# Minibinder design against acetylesterase from *Lacticaseibacillus manihotivorans*

Target, acetylesterase: MPADQPQLPGQDVQTQETYPTLYLLHGILGSEDDWLNHTNIQDLSIRYGIAVVMPAGENQFYVDQKATHALYGEFIGQELVNFTRKVFPLSPKQSDTMIAGLSMGGYGALRNGLKYQQTFGMIGAFSSALIISDLSQRQNTSPIPFETRKYAEAVFGHDLEAVSKSDKNPIWLADRLSPEKKINSKYL

Starting design, a 90-residue minibinder: MSRFTVRLRPDTVVVVESDEDVTFDPETGRITLPDGSYELPLNLESLNRLYDIRAEIRISDDGIVNALFTFRDPRGNRVKVLQPLRRIRR

Predicted complex (target, then binder):
Amino acid sequence: MPADQPQLPGQDVQTQETYPTLYLLHGILGSEDDWLNHTNIQDLSIRYGIAVVMPAGENQFYVDQKATHALYGEFIGQELVNFTRKVFPLSPKQSDTMIAGLSMGGYGALRNGLKYQQTFGMIGAFSSALIISDLSQRQNTSPIPFETRKYAEAVFGHDLEAVSKSDKNPIWLADRLSPEKKINSKYL
Amino acid sequence: MSRFTVRLRPDTVVVVESDEDVTFDPETGRITLPDGSYELPLNLESLNRLYDIRAEIRISDDGIVNALFTFRDPRGNRVKVLQPLRRIRR
Repeated sequence: MPADQPQLPGQDVQTQETYPTLYLLHGILGSEDDWLNHTNIQDLSIRYGIAVVMPAGENQFYVDQKATHALYGEFIGQELVNFTRKVFPLSPKQSDTMIAGLSMGGYGALRNGLKYQQTFGMIGAFSSALIISDLSQRQNTSPIPFETRKYAEAVFGHDLEAVSKSDKNPIWLADRLSPEKKINSKYL
Repeated sequence: MSRFTVRLRPDTVVVVESDEDVTFDPETGRITLPDGSYELPLNLESLNRLYDIRAEIRISDDGIVNALFTFRDPRGNRVKVLQPLRRIRR
């Protein structure tokens, strides 16, 4: 198991050691507590020497909706990374920076990992909720609030037909990657 | 269970909790547990931009320690961070 390494004699010790970091996203109706409450992520963090950052996503699919100022994409891909790197001893290297999630969190990990690929060197997306193809067909008749057209419009914007060709769609983002960048990126 | 409050400056307070007997020296950043001492390598000036900061210190069965930080960022977003701690060598 990789552990904290002692500094070797004769090395320049003016820089502090930093940790690889996992940005770990929760699913629909969840919270920043879900991974802690339902998994052994704390033990894994200890055993592998990995810092883990778990933000609240507020059921917004980790995308930006400018009309409502719900900018969860910028939060995950820019602001969160920036301030956590300033506060905690986190590695600034792309290769040491990971994003992952399950369900809605898998959607967020794919979308933001691809949009901010200069930041995230690895993407882990599990059972991702890739719901884009169904959004424009939704009705407000469902008894489940987050399956309604009203919810989809609040999160993805009023023009649901346009979402498929936007940076809210991880598939669209993946299709726009250059061949050179695909060689340097890992994603599932 | 130990619970104590660390005041970093007049308007910034960190609540620390642990199931173990824990002491914290704010001048050195040193955490002392029954099995040894650990350093908490935070940037204190940057920490002042966060709100409602709480840290829970835990020890694994094999004596490796991390801290679970809970806080709000400058815009009020809730965040939790698991940060491994480095054992201080003698």

Every structure here is modelled, and every outcome reflects a predicted interface score, not a measured affinity.

## Helix 1 and the strand beside it

The first design makes four substitutions in the starting binder: L47M on helix 1, L50M in the loop after it, and F69V and D73S on strand 7. Predicted binding is unchanged, so the starting design remains the current lead. L50 sits against target F83 and V87, and M50 keeps only V87, while M47 now rests on V87, which L47 only grazes. V69 still reaches target F88, as F69 does. S73 trades contact with target F83 for contact with F75. The likely reason for the level result is that greasy side chains replace greasy side chains, so the nonpolar character of the contact survives. With four substitutions made together, small opposing effects could also be hidden.

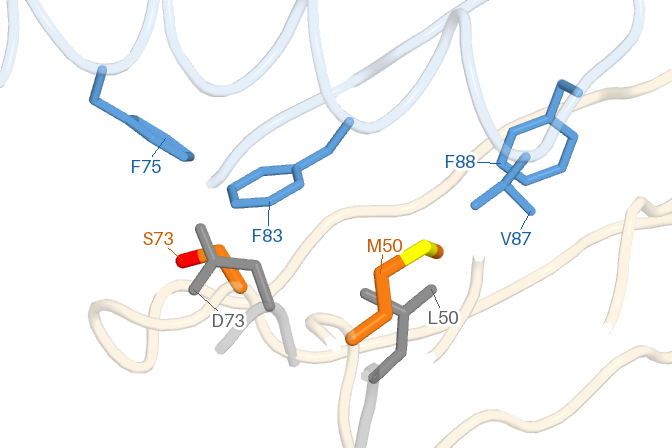
Close-up of L50M and D73S, old side chains gray, new ones orange, with target residues F75, F83, V87 and F88 in blue. These views use one predicted model apiece and draw its polar contacts as dashes; a bond that most other predictions lack is treated as absent in the text.

## Strand 6

The next design carries a single substitution, I59R, on strand 6. It is predicted to strengthen binding, and it becomes the current lead. The contacts do not explain why: neither I59 nor R59 holds a lasting contact with the target. Nearby, the hydrogen bond to the backbone of target K86 passes from the side chain of S46 to that of N43, which looks more like an exchange than a gain. One cautious inference is that a charged, polar side chain suits a position without a target partner better than a greasy isoleucine does.

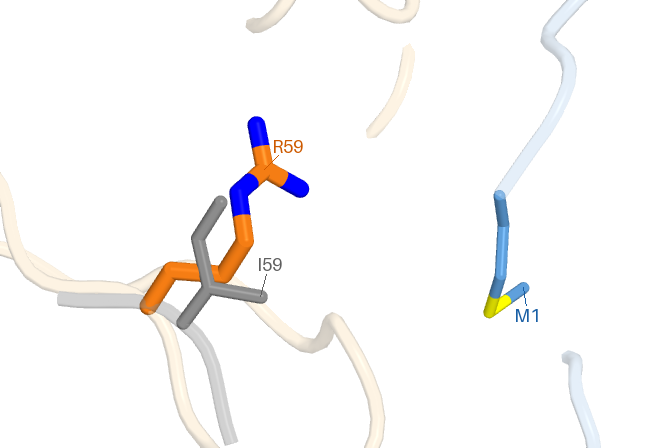
Close-up of I59R, with target residue M1 drawn.

## The start of strand 8

N77 opens strand 8, and here it becomes arginine: N77R. The substitution is predicted to be neutral, and the current lead stays in place. N77 lies against the ring of target F75. R77 keeps that contact and adds a salt bridge with target E79. Opposite charges should suit each other, but binder R75 already pairs with E79 in the starting design, so a second arginine may add little.

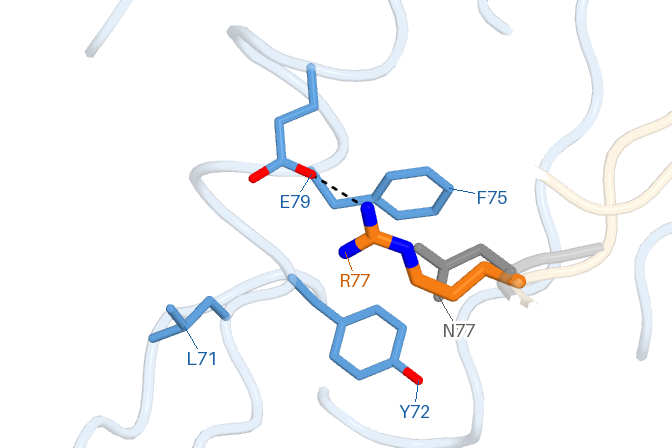
Close-up of N77R, with target residues L71, Y72, F75 and E79 drawn.

## Across strands 7 and 8

Four substitutions come together in this design: L68V, F69L and D73H on strand 7, and Q83E on strand 8. Computed binding neither rises nor falls, and the current lead is kept. V68 still touches target L36, and L69 still touches F88. H73 gains the most, reaching target F75, E79 and L80 as well as F83, with a hydrogen bond to the backbone of E79. E83 keeps F88, loses P89 and picks up Y19. Meanwhile R58 lets go of target Q42, and S60 of I46. Gains at one end may be offset by losses at the other, though the combination cannot show which substitution does what.

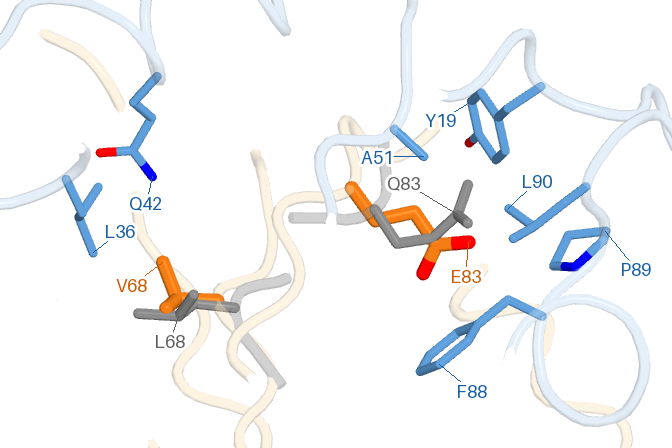
Close-up of Q83E and L68V, with target residues Y19, L36, Q42, A51, F88, P89 and L90 drawn.

## The loops around helix 1

L42A trims a leucine in the loop just before helix 1. It is predicted to be harmless, neither helping nor hurting, and the lead does not change. In the current lead L42 only grazes target V87, and A42 does the same. A side chain that contributes so little contact probably has little to lose when it shrinks.

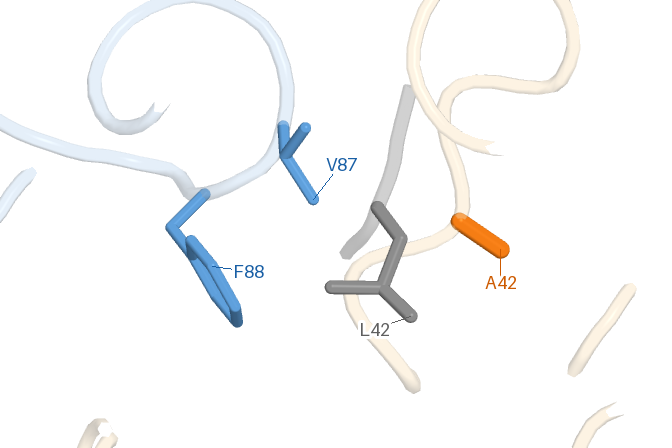
Close-up of L42A, with target residues V87 and F88 drawn.

On the other side of the helix, L50V shortens another leucine. Predicted binding holds level, and L50 stays in the lead. Both the leucine and the smaller valine sit against the ring of target F83. Binder P74 also comes to rest on F83, while R86, far along the chain, loses its contact with target T15. The simplest inference is that either nonpolar side chain can serve the aromatic ring.

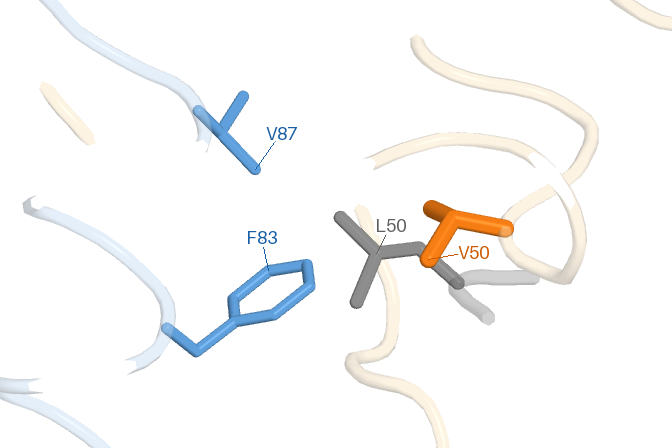
Close-up of L50V, with target residues F83 and V87 drawn.

## The C-terminal tail

L85N places a polar side chain in the loop that follows strand 8. The substitution is predicted to be neutral, and the lead keeps L85. The leucine has only glancing contact with target Q14 and Y19, and N85 retains just the touch on Y19. The backbones of P84 and R86 both gain hydrogen bonds to Y19, but the N43 hydrogen bond to the backbone of K86 disappears, and binder R49 now lies near K86, placing two positive charges close together. These mixed changes plausibly cancel out.

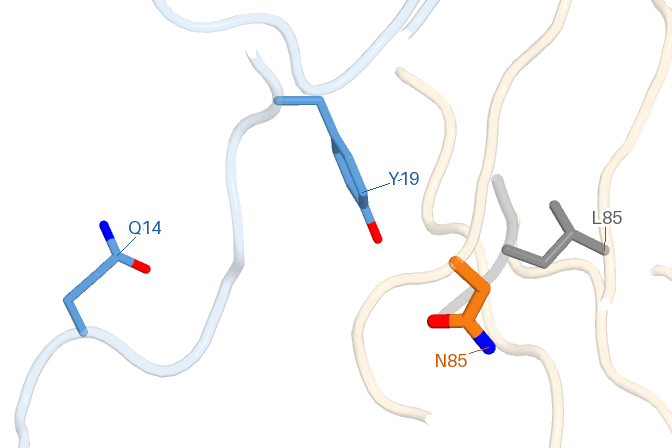
Close-up of L85N, with target residues Q14 and Y19 drawn.

Next to the end of the chain, R89I swaps a charged side chain for a greasy one. Computed binding stays where it was, and so does the lead. R89 has no lasting target contact, and I89 manages only a light touch on target T15. With so little interface at stake, a flat result is unsurprising.

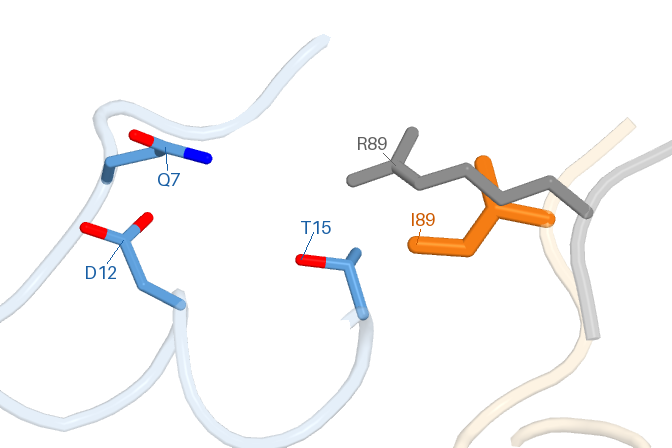
Close-up of R89I, with target residues Q7, D12 and T15 drawn.

R86S replaces a long, charged side chain in the same tail with a short, polar one. It too is predicted to be neither beneficial nor deleterious, and the lead retains R86. The arginine lies along target Q14 and T15. S86 gives up both contacts but forms a hydrogen bond to Y19. One polar contact may roughly make up for the lost surface.

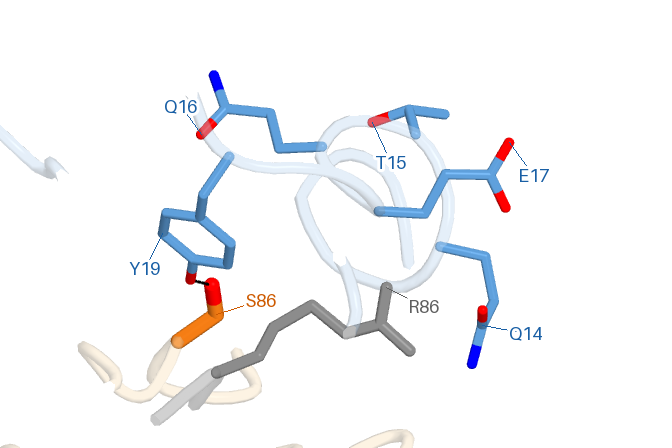
Close-up of R86S, with target residues Q14, T15, Q16, E17 and Y19 drawn.

## The turn between strands 6 and 7

D62G removes the side chain from a loop residue that joins strands 6 and 7. Predicted binding is unchanged, and D62 remains in the lead. Neither residue has a lasting contact with the target. Further away, N43 loses its backbone pairing and side-chain contact with target V87, P84 loses G49, and P41 gains F88. The contacts do not explain why these losses leave the prediction level.

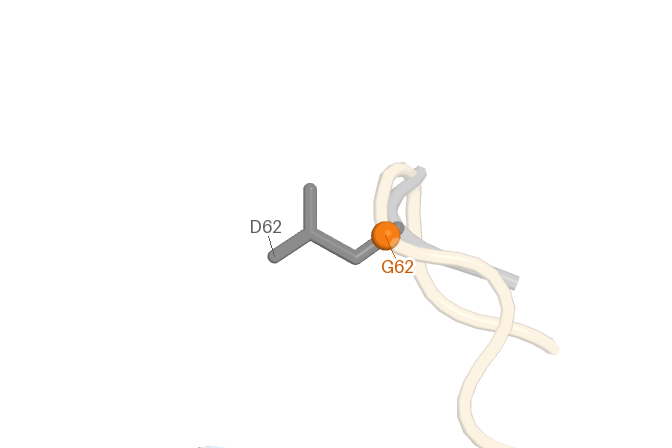
Close-up of D62G, where no target residue is close enough to be drawn.

## Strand 8 and its surroundings

This design combines R30T on strand 4, N77R on strand 8, and L85F and R89P in the tail. The set is predicted to be neutral, and the current lead survives again. R77 repeats its earlier behaviour, resting on target F75 and pairing with E79. F85 grazes target Q14 and Y19 just as L85 does, while positions 30 and 89 have no lasting target contact before or after. Most of these substitutions therefore change little at the interface, which fits the result.

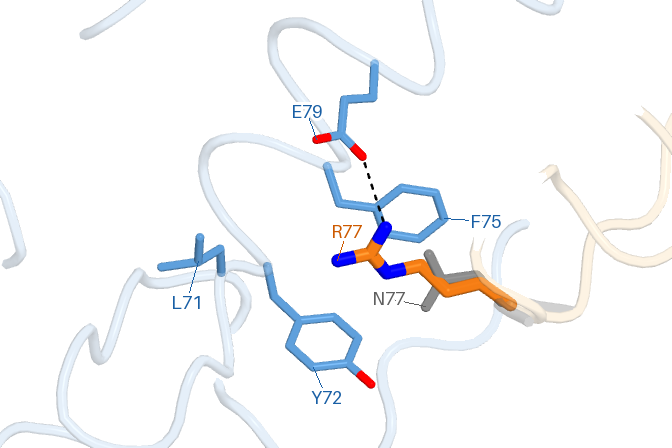
Close-up of N77R, with target residues L71, Y72, F75 and E79 drawn.

Another group of four follows: S60D on strand 6, N66Q on strand 7, and N77R and P84R on strand 8. Predicted binding is improved, and this design becomes the current lead. D60 still touches target I46, as S60 does. Q66 also keeps I46 and adds a hydrogen bond to S45, perhaps because glutamine has the same amide group as asparagine on a longer side chain. R77 again pairs with E79. R84 gives up the contacts of P84 with target Y19, G49, I50 and A51 and instead makes a hydrogen bond to the backbone of I46. Since R58 also loses its contact and hydrogen bond with Q42, not every change is a gain. N77R is predicted to be neutral when tried alone, so it does not obviously account for the improvement, but the group does not reveal which substitution does.

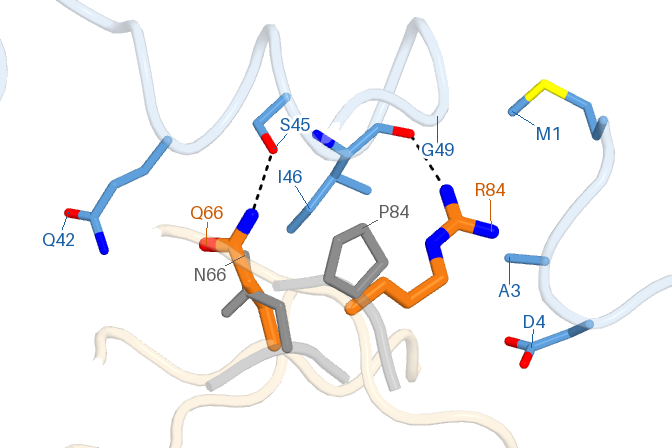
Close-up of P84R and N66Q, with target residues M1, A3, D4, Q42, S45, I46 and G49 drawn.

R84K then exchanges one positively charged side chain for another. It is predicted to be harmless but no better, so R84 stays. K84 loses the hydrogen bond to the backbone of target I46 and lies against Y19 instead. What the two share is a long side chain with a positive charge, which may be enough at this position.

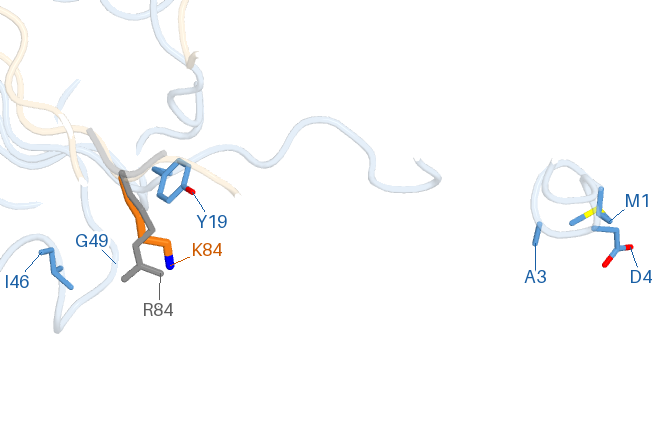
Close-up of R84K, with target residues M1, A3, D4, Y19, I46 and G49 drawn.

## Strand 6, facing I46

D60Q removes a negative charge while keeping a polar side chain. Computed binding does not move, and the lead keeps D60. Both residues rest on target I46, and the only other difference is that L82 loses its contact with S45. The charge at position 60 does not seem to matter much.

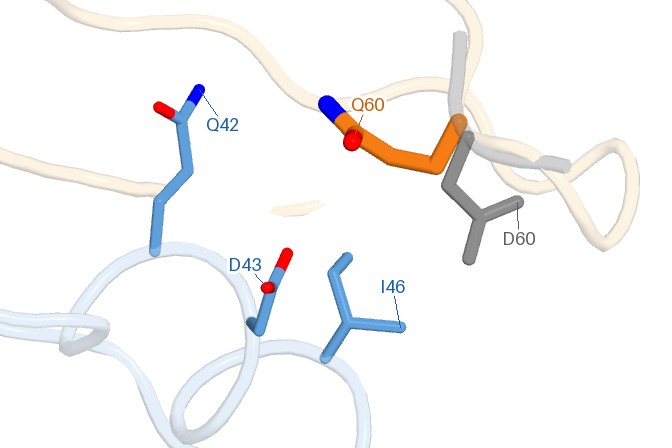
Close-up of D60Q, with target residues Q42, D43 and I46 drawn.

D60S restores the serine of the starting design, leaving the other substitutions in place. Once more the prediction is level, and D60 is retained. S60 keeps the contact with target I46. S60D is thus not needed for the lead's predicted strength, which points towards N66Q, P84R or the combination as the source of the earlier gain.

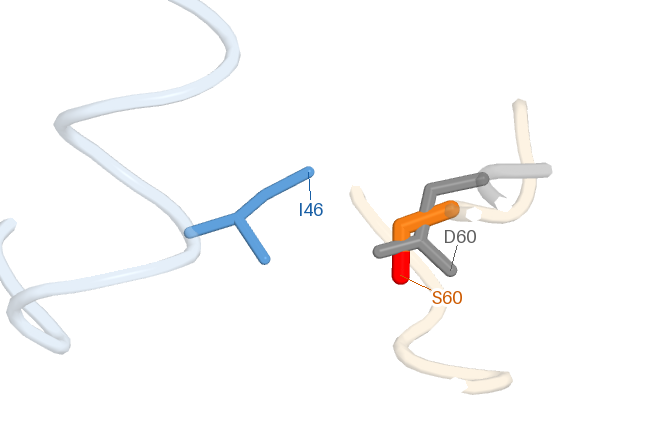
Close-up of D60S, with target residue I46 drawn.

## The final design

The overall best is the lead that carries I59R, S60D, N66Q, N77R and P84R. It is predicted to bind far better than the starting design, and its modelled interface is confident.

Final design: MSRFTVRLRPDTVVVVESDEDVTFDPETGRITLPDGSYELPLNLESLNRLYDIRAEIRRDDDGIVQALFTFRDPRGRRVKVLQRLRRIRR

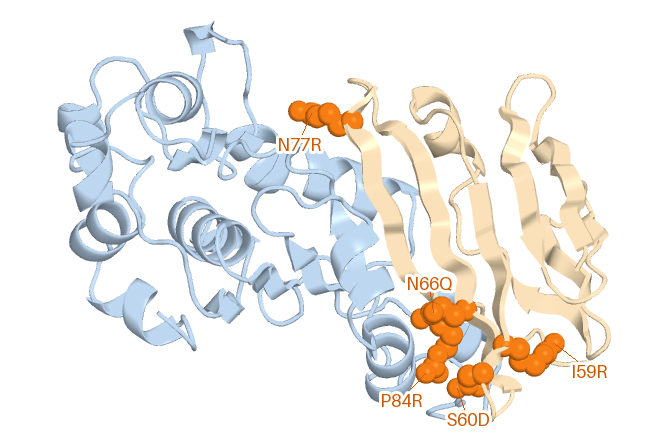
The whole final complex, target pale blue and binder pale orange, with the side chains that differ from the start as orange spheres.

## What this target wants from a binder

The predictions favor a nonpolar core. Binder L50, F69, F71 and V81 cover target F83, V87, F88 and V53, while L68 and L82 meet L36 and its neighbors. Positions 50, 68 and 69 tolerate other greasy side chains in the variants tried, although most of those came in groups.

Around this core, charge should be matched. Binder R75 and R77 pair with target E79, R78 with E32 and E58, and K80 with D33. Arginine at 77 is predicted to be acceptable, not clearly better than asparagine.

Position 59 favors arginine over isoleucine, for reasons the contacts leave open. Glutamine at 66 and a long, positive side chain at 84 belong to the improved group, but neither has been tested alone. Position 60 accepts serine, aspartate or glutamine.

No substitution here is predicted to weaken binding, so the cautions are modest: avoid isoleucine at 59, and do not expect much from changes at 42, 85, 86 or 89, where the variants tried leave the prediction level.